The target is the SUKH-3 immunity protein from Lentzea, or possibly one domain of it.

Target sequence: MSPRFSPDVEQRLRRAGWFPGREVDTEAWRVPLEEEGFVFPDVVVRFLREFNDLYLVHDGRGVDVGRQPVEFDPTLAVGEVDRFEAWGADVGRTIAPLGELERGMFFLGMDETGEIYLVSNWAARYGVGDAGLERLLLGYRGEELPQ

Starting binder sequence: GVEEALEEYRELLAEAKGEDPTDEEIKDYFKSLLDLLREADEALKDSPEEIREEIKQLLKDNDKYFYNLRGGEPWEDIYDFLRSIYDKAERLVS

The predicted pose of the binder on its target:
């Protein structure tokens, strides 16, 4: 049976509280954020059902860049719906919040295809689903998007 | 206001020159510069488009430089970057 994640990424996820089959509540964050105007594609809800409430405390050198703490908590984007709409429009997608990188220096987002993004004063993408999560946590440099 | 923020950051940089800061201190220098740039952006919100684009570019440059740090970069190179961004921001608001 092939492992879902590389050993390094799996170790970091498990240290943060992840385990195969993890499921957490989605309604407590989804309903208020949708009332604010966010749109959460099904793939994003499924991702957060598994990964929400995880805080990965890690640092040190990554593949391309330093590894920065990752917090999955879409409620960190309260009040930011207009910015997420603008970032989504720039790439022709619907981007929903996943949380933050480096204690709020950058937002993390996911679109309806499962593509994972860094969004801030600039934007980058990491790839779809598990592959994107791997790249983010291993410290790959995201692919910068045109502004 | 933005002029007070500029003065405070300039003093921070003057004290930092020649130091050997920790990784956490380096992060703090970038976060403080980000705060200064946000104040400058607000102060310049009614300026001509060229000026508004320049301050937005400084915000991007600061964020991207920080994002691209891998660890172990010489402090002198990081200091020179922070100083360059500061000088450009100061020029835009003066």
């Amino acid at each position: 049976m092939s492992p879902r994640f590389s050993p390094d990424v799996e170790q970091r996820l498990r240290r943060a509280g992840w385990f195969p089959g993890r499921e957490v509540d989605t309604e407590a964050w989804r309903v208020p954020l949708e009332e604010e105007g966010f749109v959460f594609p099904d793939v994003v809800v499924r991702f957060l059902r598994e990964f929400n409430d995880l805080y990965l405390v890690h640092d040190g050198r990554g593949v391309d860049v330093g590894r920065q703490p990752v917090e999955f908590d879409p409620t960190l984007a309260v009040g930011e719906v207009d910015r997420f709409e603008a970032w989504g429009a720039d790439v022709g997608r619907t981007i929903a919040p996943l949380g933050e990188l480096e204690r709020g220096m950058f937002f993390l987002g996911m679109d309806e295809t499962g593509e994972i993004y860094l969004v801030s004063n600039w934007a980058a993408r990491y790839g779809v689903g598990d592959a994107g999560l791997e790249r983010l946590l291993l410290g790959y440099r995201g692919e910068e998007l045109p502004q | 206001g933005v002029e007070e923020a500029l003065e405070e950051y300039r003093e921070l940089l003057a004290e930092a020159k020649g130091e050997d800061p920790t990784d956490e201190e380096i992060k703090d220098y970038f976060k403080s510069l980000l705060d200064l740039l946000r104040e400058a952006d607000e102060a310049l919100k009614d300026s001509p488009e060229e000026i508004r684009e320049e301050i937005k570019q400084l915000l991007k440059d600061n964020d991207k430089y920080f994002y691209n740090l891998r660890g172990g970069e010489p402090w002198e190179d990081i200091y020179d970057f922070l100083r360059s961004i500061y000088d450009k921001a100061e020029r835009l608001v003066s």

All structures are predicted, and each effect comes from a computed assessment of the interface rather than a measurement.

## Design 1

D41E/D63E/R70N ranks higher than the starting binder and becomes the current lead. In the binder's third helix, the longer Glu63 keeps its hydrogen bonds to target Ser120 and Asn121 and adds one to Trp122. In the following loop, Asn70 removes a positive charge beside target Arg61 and hydrogen-bonds to the backbone of Gly62, Asp64 and Gly66. Either change could help, but neither is tested alone. Binder position 41 makes no lasting contact.

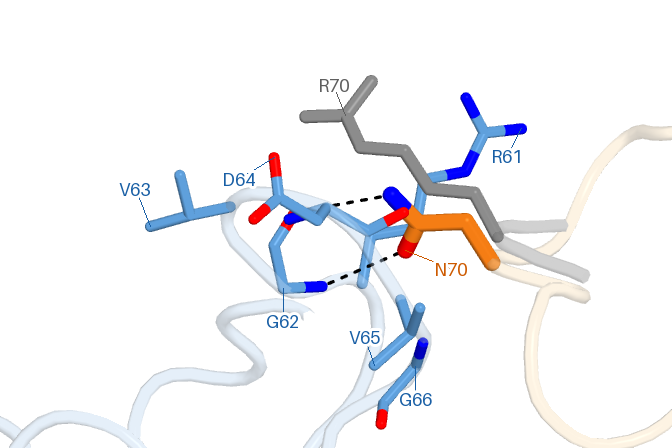
R70N beside target residues Arg61 to Gly66, with the old side chain gray, the new one orange and the target's residues blue. Dashes in these pictures mark polar contacts in a single prediction; the description keeps to bonds found in a majority of the models.

## Design 2

F66W ranks level with the current lead and is not kept. Binder Phe66, in the third helix, lies against target Glu102, Met105 and Phe106. Tryptophan adds a hydrogen bond to Glu102 but leaves Phe106, a trade that may cancel out.

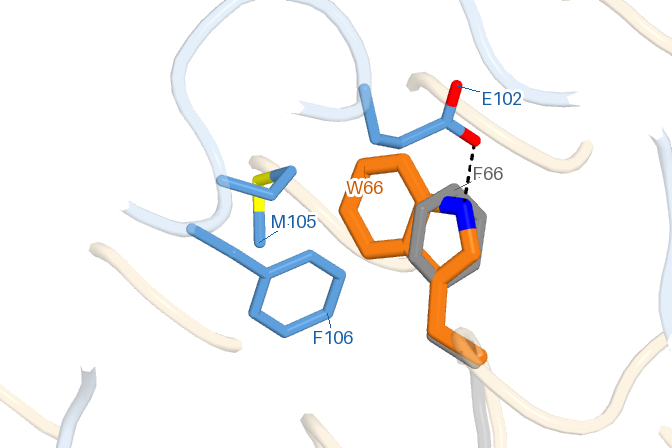
F66W with target Glu102, Met105 and Phe106.

## Design 3

Y67P comes out far behind in the prediction and is dropped. Binder Tyr67, late in the third helix, nestles among target Leu101, Phe106, Leu118, Trp122 and Arg141, and hydrogen-bonds to Tyr126 and the Gly142 backbone. Proline retains only Phe106 of these, shifting toward Val65, Gly66 and Gln68. It also lacks an amide hydrogen and may distort the helix end, consistent with neighboring binder Leu69 losing its backbone hydrogen bond.

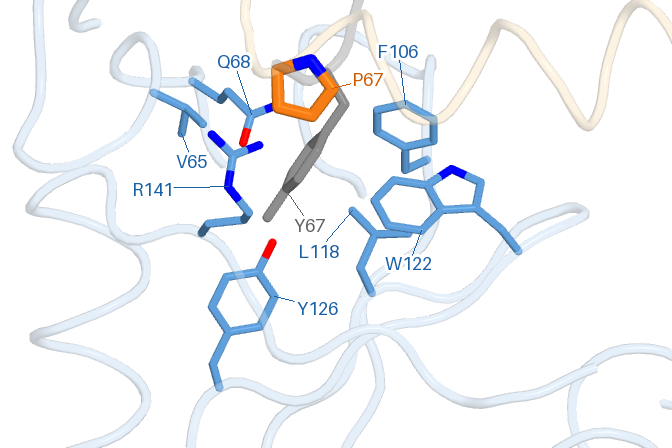
Y67P with target Val65, Gln68, Phe106, Leu118, Trp122, Tyr126 and Arg141.

## Design 4

K60G leaves the ranking essentially unchanged and is not adopted. Binder Lys60, in the third helix, rests against target Asn121, which glycine only grazes. That contact appears to contribute little.

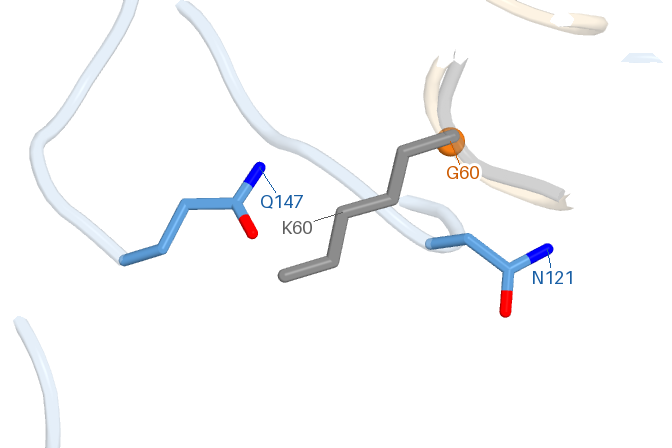
K60G with target Asn121 and Gln147.

## Design 5

Y67L ties with the current lead, so tyrosine stays. Leucine gives up the hydrogen bonds to target Tyr126 and Gly142 but still contacts Phe106, Leu118 and Trp122. Set beside the proline result, this suggests that hydrophobic filling and a regular helix matter more here than the tyrosine hydroxyl.

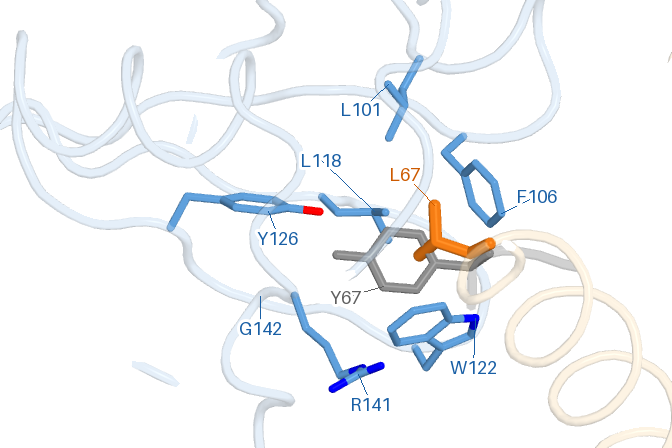
Y67L with target Leu101, Phe106, Leu118, Trp122, Tyr126, Arg141 and Gly142.

## Design 6

E24Q/K64Y/L69Y is computed to be unfavorable and is set aside. Gln24, in the binder's second helix, loses the salt bridge to target Arg103. Tyr64, in the third, stays against target Trp122 but loses the salt bridge to Glu144. Binder Tyr69 preserves the backbone hydrogen bond to target Gly66. The missing charge pairs are a plausible cause, though the swaps are not separated.

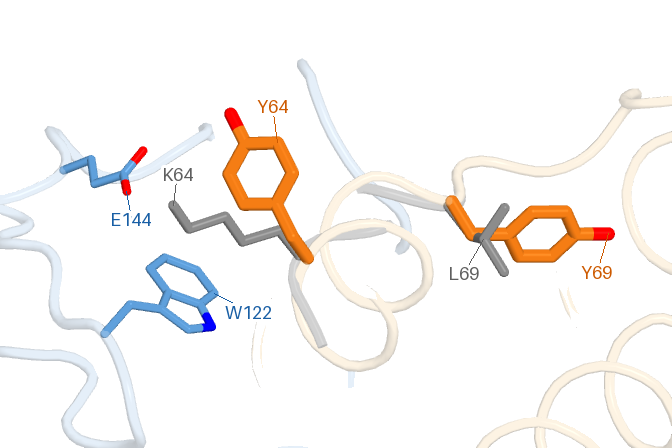
K64Y/L69Y with target Trp122 and Glu144.

## Design 7

K31R comes out ahead in the prediction and becomes the current lead. In the previous lead, Lys31 of the second helix simply leans on target Met105. Arginine keeps that contact, forms a salt bridge with Glu102 and hydrogen-bonds to the backbone of Glu102 and Arg103. Its broad guanidinium group can serve several acceptors at once, which apparently outweighs the nearby positive charge of Arg103.

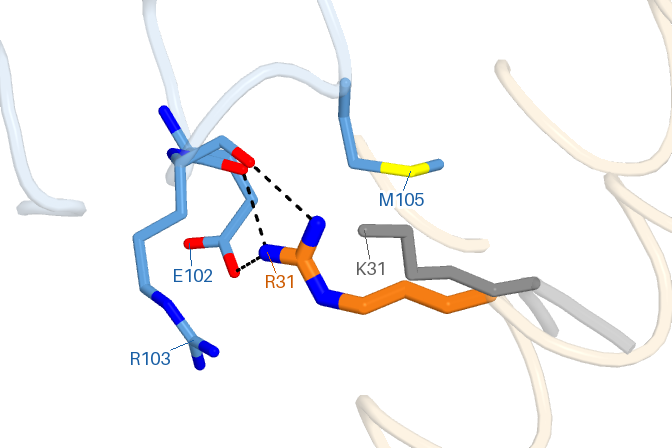
K31R with target Glu102, Arg103 and Met105.

## Design 8

R31A/L34T/N70S ranks far lower and is discarded. Binder Ala31 loses arginine's polar network, and Thr34, a helical turn along, scarcely reaches the target Met105 that leucine covered. Binder Ser70 no longer hydrogen-bonds to the target loop. Shortening side chains on both sides of the interface probably explains the drop, but each swap's share is unknown.

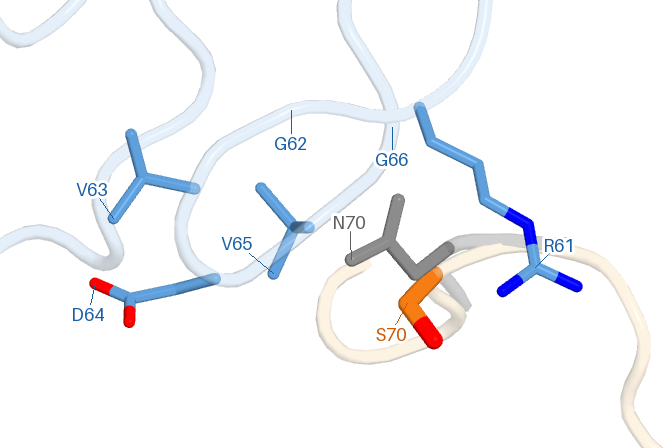
N70S with target residues Arg61 to Gly66.

## Design 9

I51D is computed to be neutral and is not retained. Neither side chain at this position in the binder's third helix makes a lasting target contact, which fits the result.

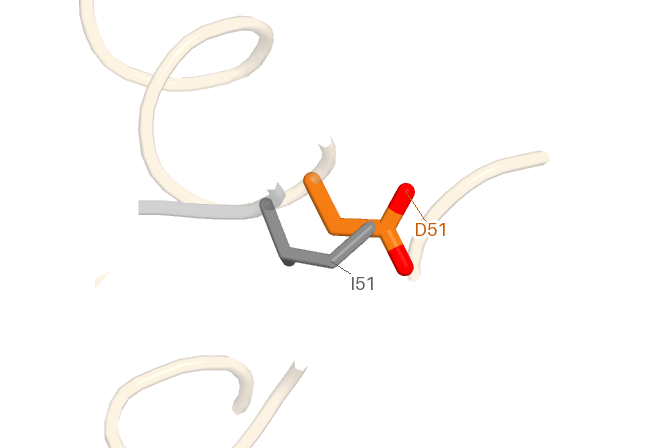
I51D, with no target residue close enough to draw.

## Design 10

N70D ranks lower, so asparagine stays. Aspartate still touches target Val65 but loses the hydrogen bonds to the backbone of Gly62, Asp64 and Gly66. It is similar in size to asparagine yet cannot donate to backbone carbonyls, and its charge may be unwelcome near target Asp64.

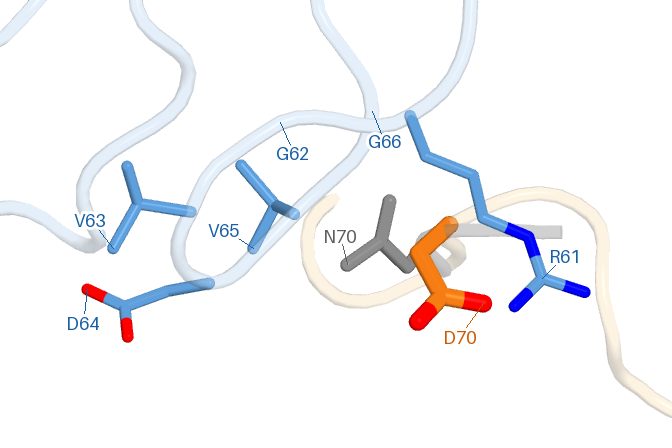
N70D with target residues Arg61 to Gly66.

## Design 11

R31Y/E63L/Y67W falls behind the current lead in the prediction and is not kept. Binder Tyr31 hydrogen-bonds to target Glu102 and Arg103 but cannot form a salt bridge. Binder Leu63 keeps only target Phe106, giving up the hydrogen bonds to Ser120, Asn121 and Trp122. Binder Trp67 occupies the hydrophobic patch without tyrosine's hydrogen bonds. Since leucine is tolerated at 67 without them, the polar losses at 31 and 63 seem likelier causes, though tryptophan's bulk may also count.

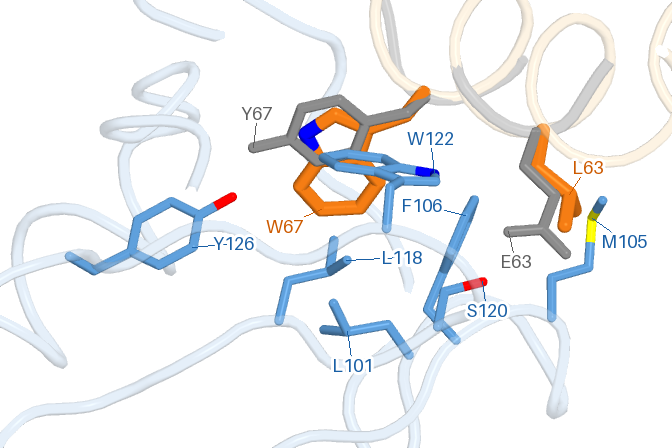
E63L/Y67W with target Leu101, Met105, Phe106, Leu118, Ser120, Trp122 and Tyr126.

## Design 12

E19K makes no appreciable difference to the ranking, and the current lead stands. The swap reverses a charge in a binder loop that has no persistent contact with the target.

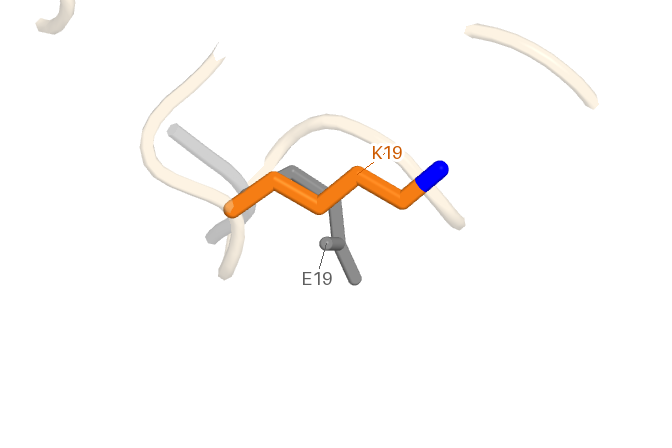
E19K, with no target residue near enough to show.

## Design 13

G72W ranks alongside the current lead and is not adopted. Tryptophan in this binder loop lies against target Arg61, which glycine only brushes, but the added contact brings no evident gain.

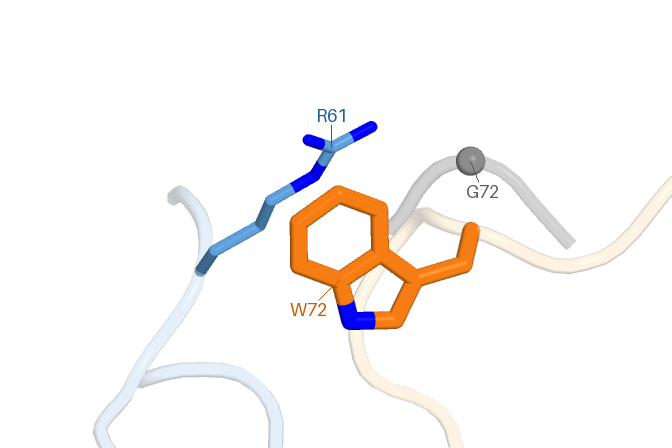
G72W with target Arg61.

## Design 14

E24A/R31E/Y67I is computed to be unfavorable and is dropped. Binder Ala24 loses the salt bridge to target Arg103, while Glu31 forfeits arginine's bonds and puts a negative charge where Glu102 had a positive partner. Binder Ile67 retains only target Phe106 and Trp122. The charge reversal is a reasonable suspect, but all the swaps remove contacts.

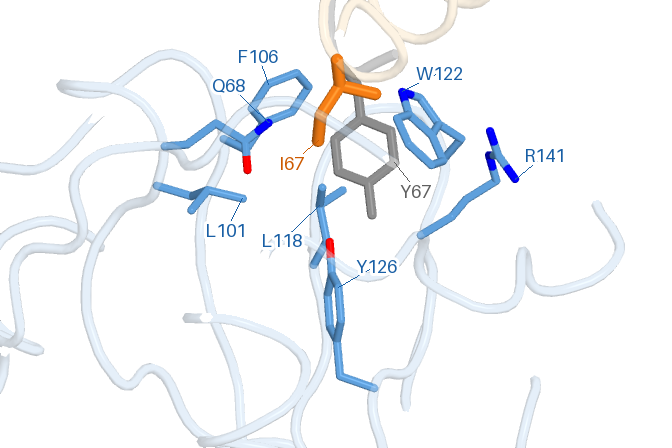
Y67I with target Gln68, Leu101, Phe106, Leu118, Trp122, Tyr126 and Arg141.

## Design 15

K27E/L69V/G71N ranks far lower and is not carried forward. Binder Lys27, in the second helix, pairs with target Glu102 and hydrogen-bonds to Gln68. Glutamate turns to Arg103 instead, and binder Glu24 and Arg31 lose their own salt bridges. In the binder loop, Val69 and Asn71 lose the backbone hydrogen bonds to target Gly66 and Arg61, perhaps because the new side chains alter the loop's shape. Either disruption could drive the decline.

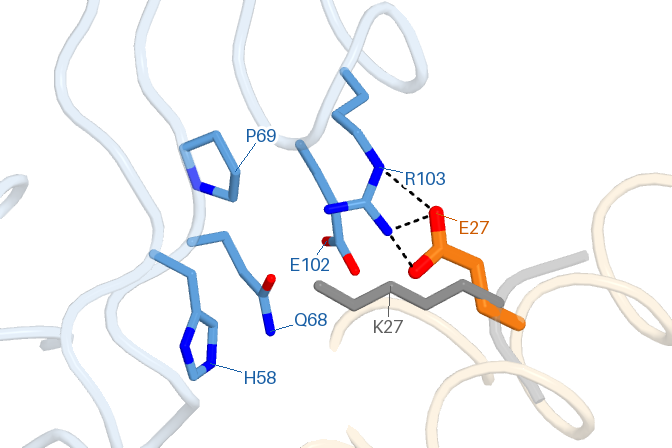
K27E with target His58, Gln68, Pro69, Glu102 and Arg103.

## Design 16

E19K/L34K/K60R is computed to be favorable and becomes the current lead. Binder Lys34 replaces leucine's nonpolar contact with target Met105 by hydrogen bonds to the Gly104 and Met105 backbone. Binder Arg60 rests on target Asn121 as lysine did, and Lys19 makes no lasting contact. The gain comes even though binder Glu24 loses its salt bridge and Arg38 approaches the like charge of target Arg83. Lys34 is the likeliest contributor, since E19K alone is neutral and position 60 tolerates glycine, but it is not tested alone.

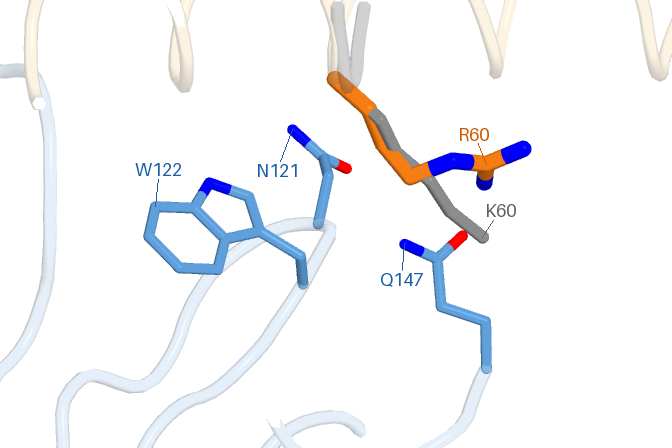
K60R with target Asn121, Trp122 and Gln147.

## Design 17

K27R/D28S/Y29W comes out even in the prediction and is not kept. Binder Arg27 preserves the salt bridge to target Glu102 and trades the Gln68 hydrogen bond for contact with His58, suggesting that either basic residue can serve. Binder positions 28 and 29 have no stable target contact before or after.

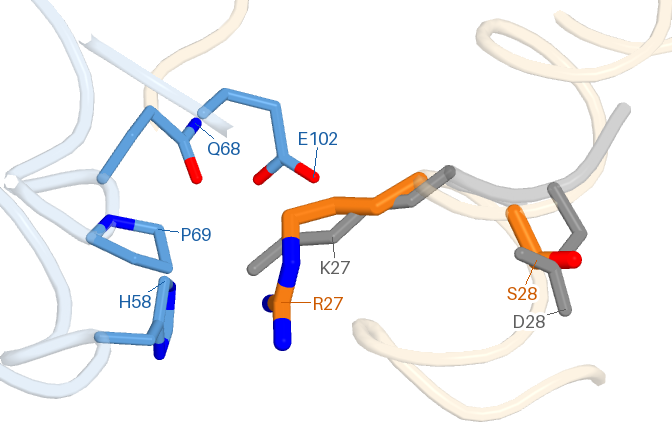
K27R/D28S with target His58, Gln68, Pro69 and Glu102.

## What the predictions favor

Design 16 is the best overall, carrying E19K/K31R/L34K/D41E/K60R/D63E/R70N. It ranks far higher than the starting binder, and its interface is predicted with confidence.

Final binder sequence: GVEEALEEYRELLAEAKGKDPTDEEIKDYFRSLKDLLREAEEALKDSPEEIREEIKQLLRDNEKYFYNLNGGEPWEDIYDFLRSIYDKAERLVS

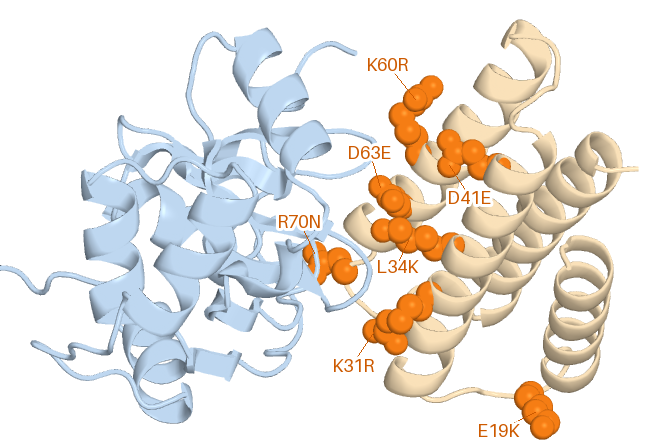
The final complex, with the target pale blue, the binder pale orange and side chains that differ from the start as orange spheres.

The predictions favor long, basic side chains on the binder's second helix: lysine or arginine at 27 and arginine at 31 around target Glu102, and probably lysine at 34 to reach the Gly104 and Met105 backbone. On the third helix they favor an aromatic residue at 66 near target Met105, and tyrosine or leucine at 67 against Phe106, Leu118 and Trp122. Binder Glu63, bonding to target Ser120 through Trp122, and Lys64, pairing with Glu144, also look useful, though that evidence comes from combined swaps.

In the following loop, the preference is for a neutral hydrogen-bond donor, Asn70, with Leu69 and Gly71 keeping their backbone bonds to the target. Proline at 67 and aspartate at 70 are the clearest things to avoid. Acidic residues at 27 or 31 and small side chains at 31, 34 and 70 appear only in lower-ranking combinations. Single swaps at binder positions 19, 51, 60 and 72 have little predicted effect.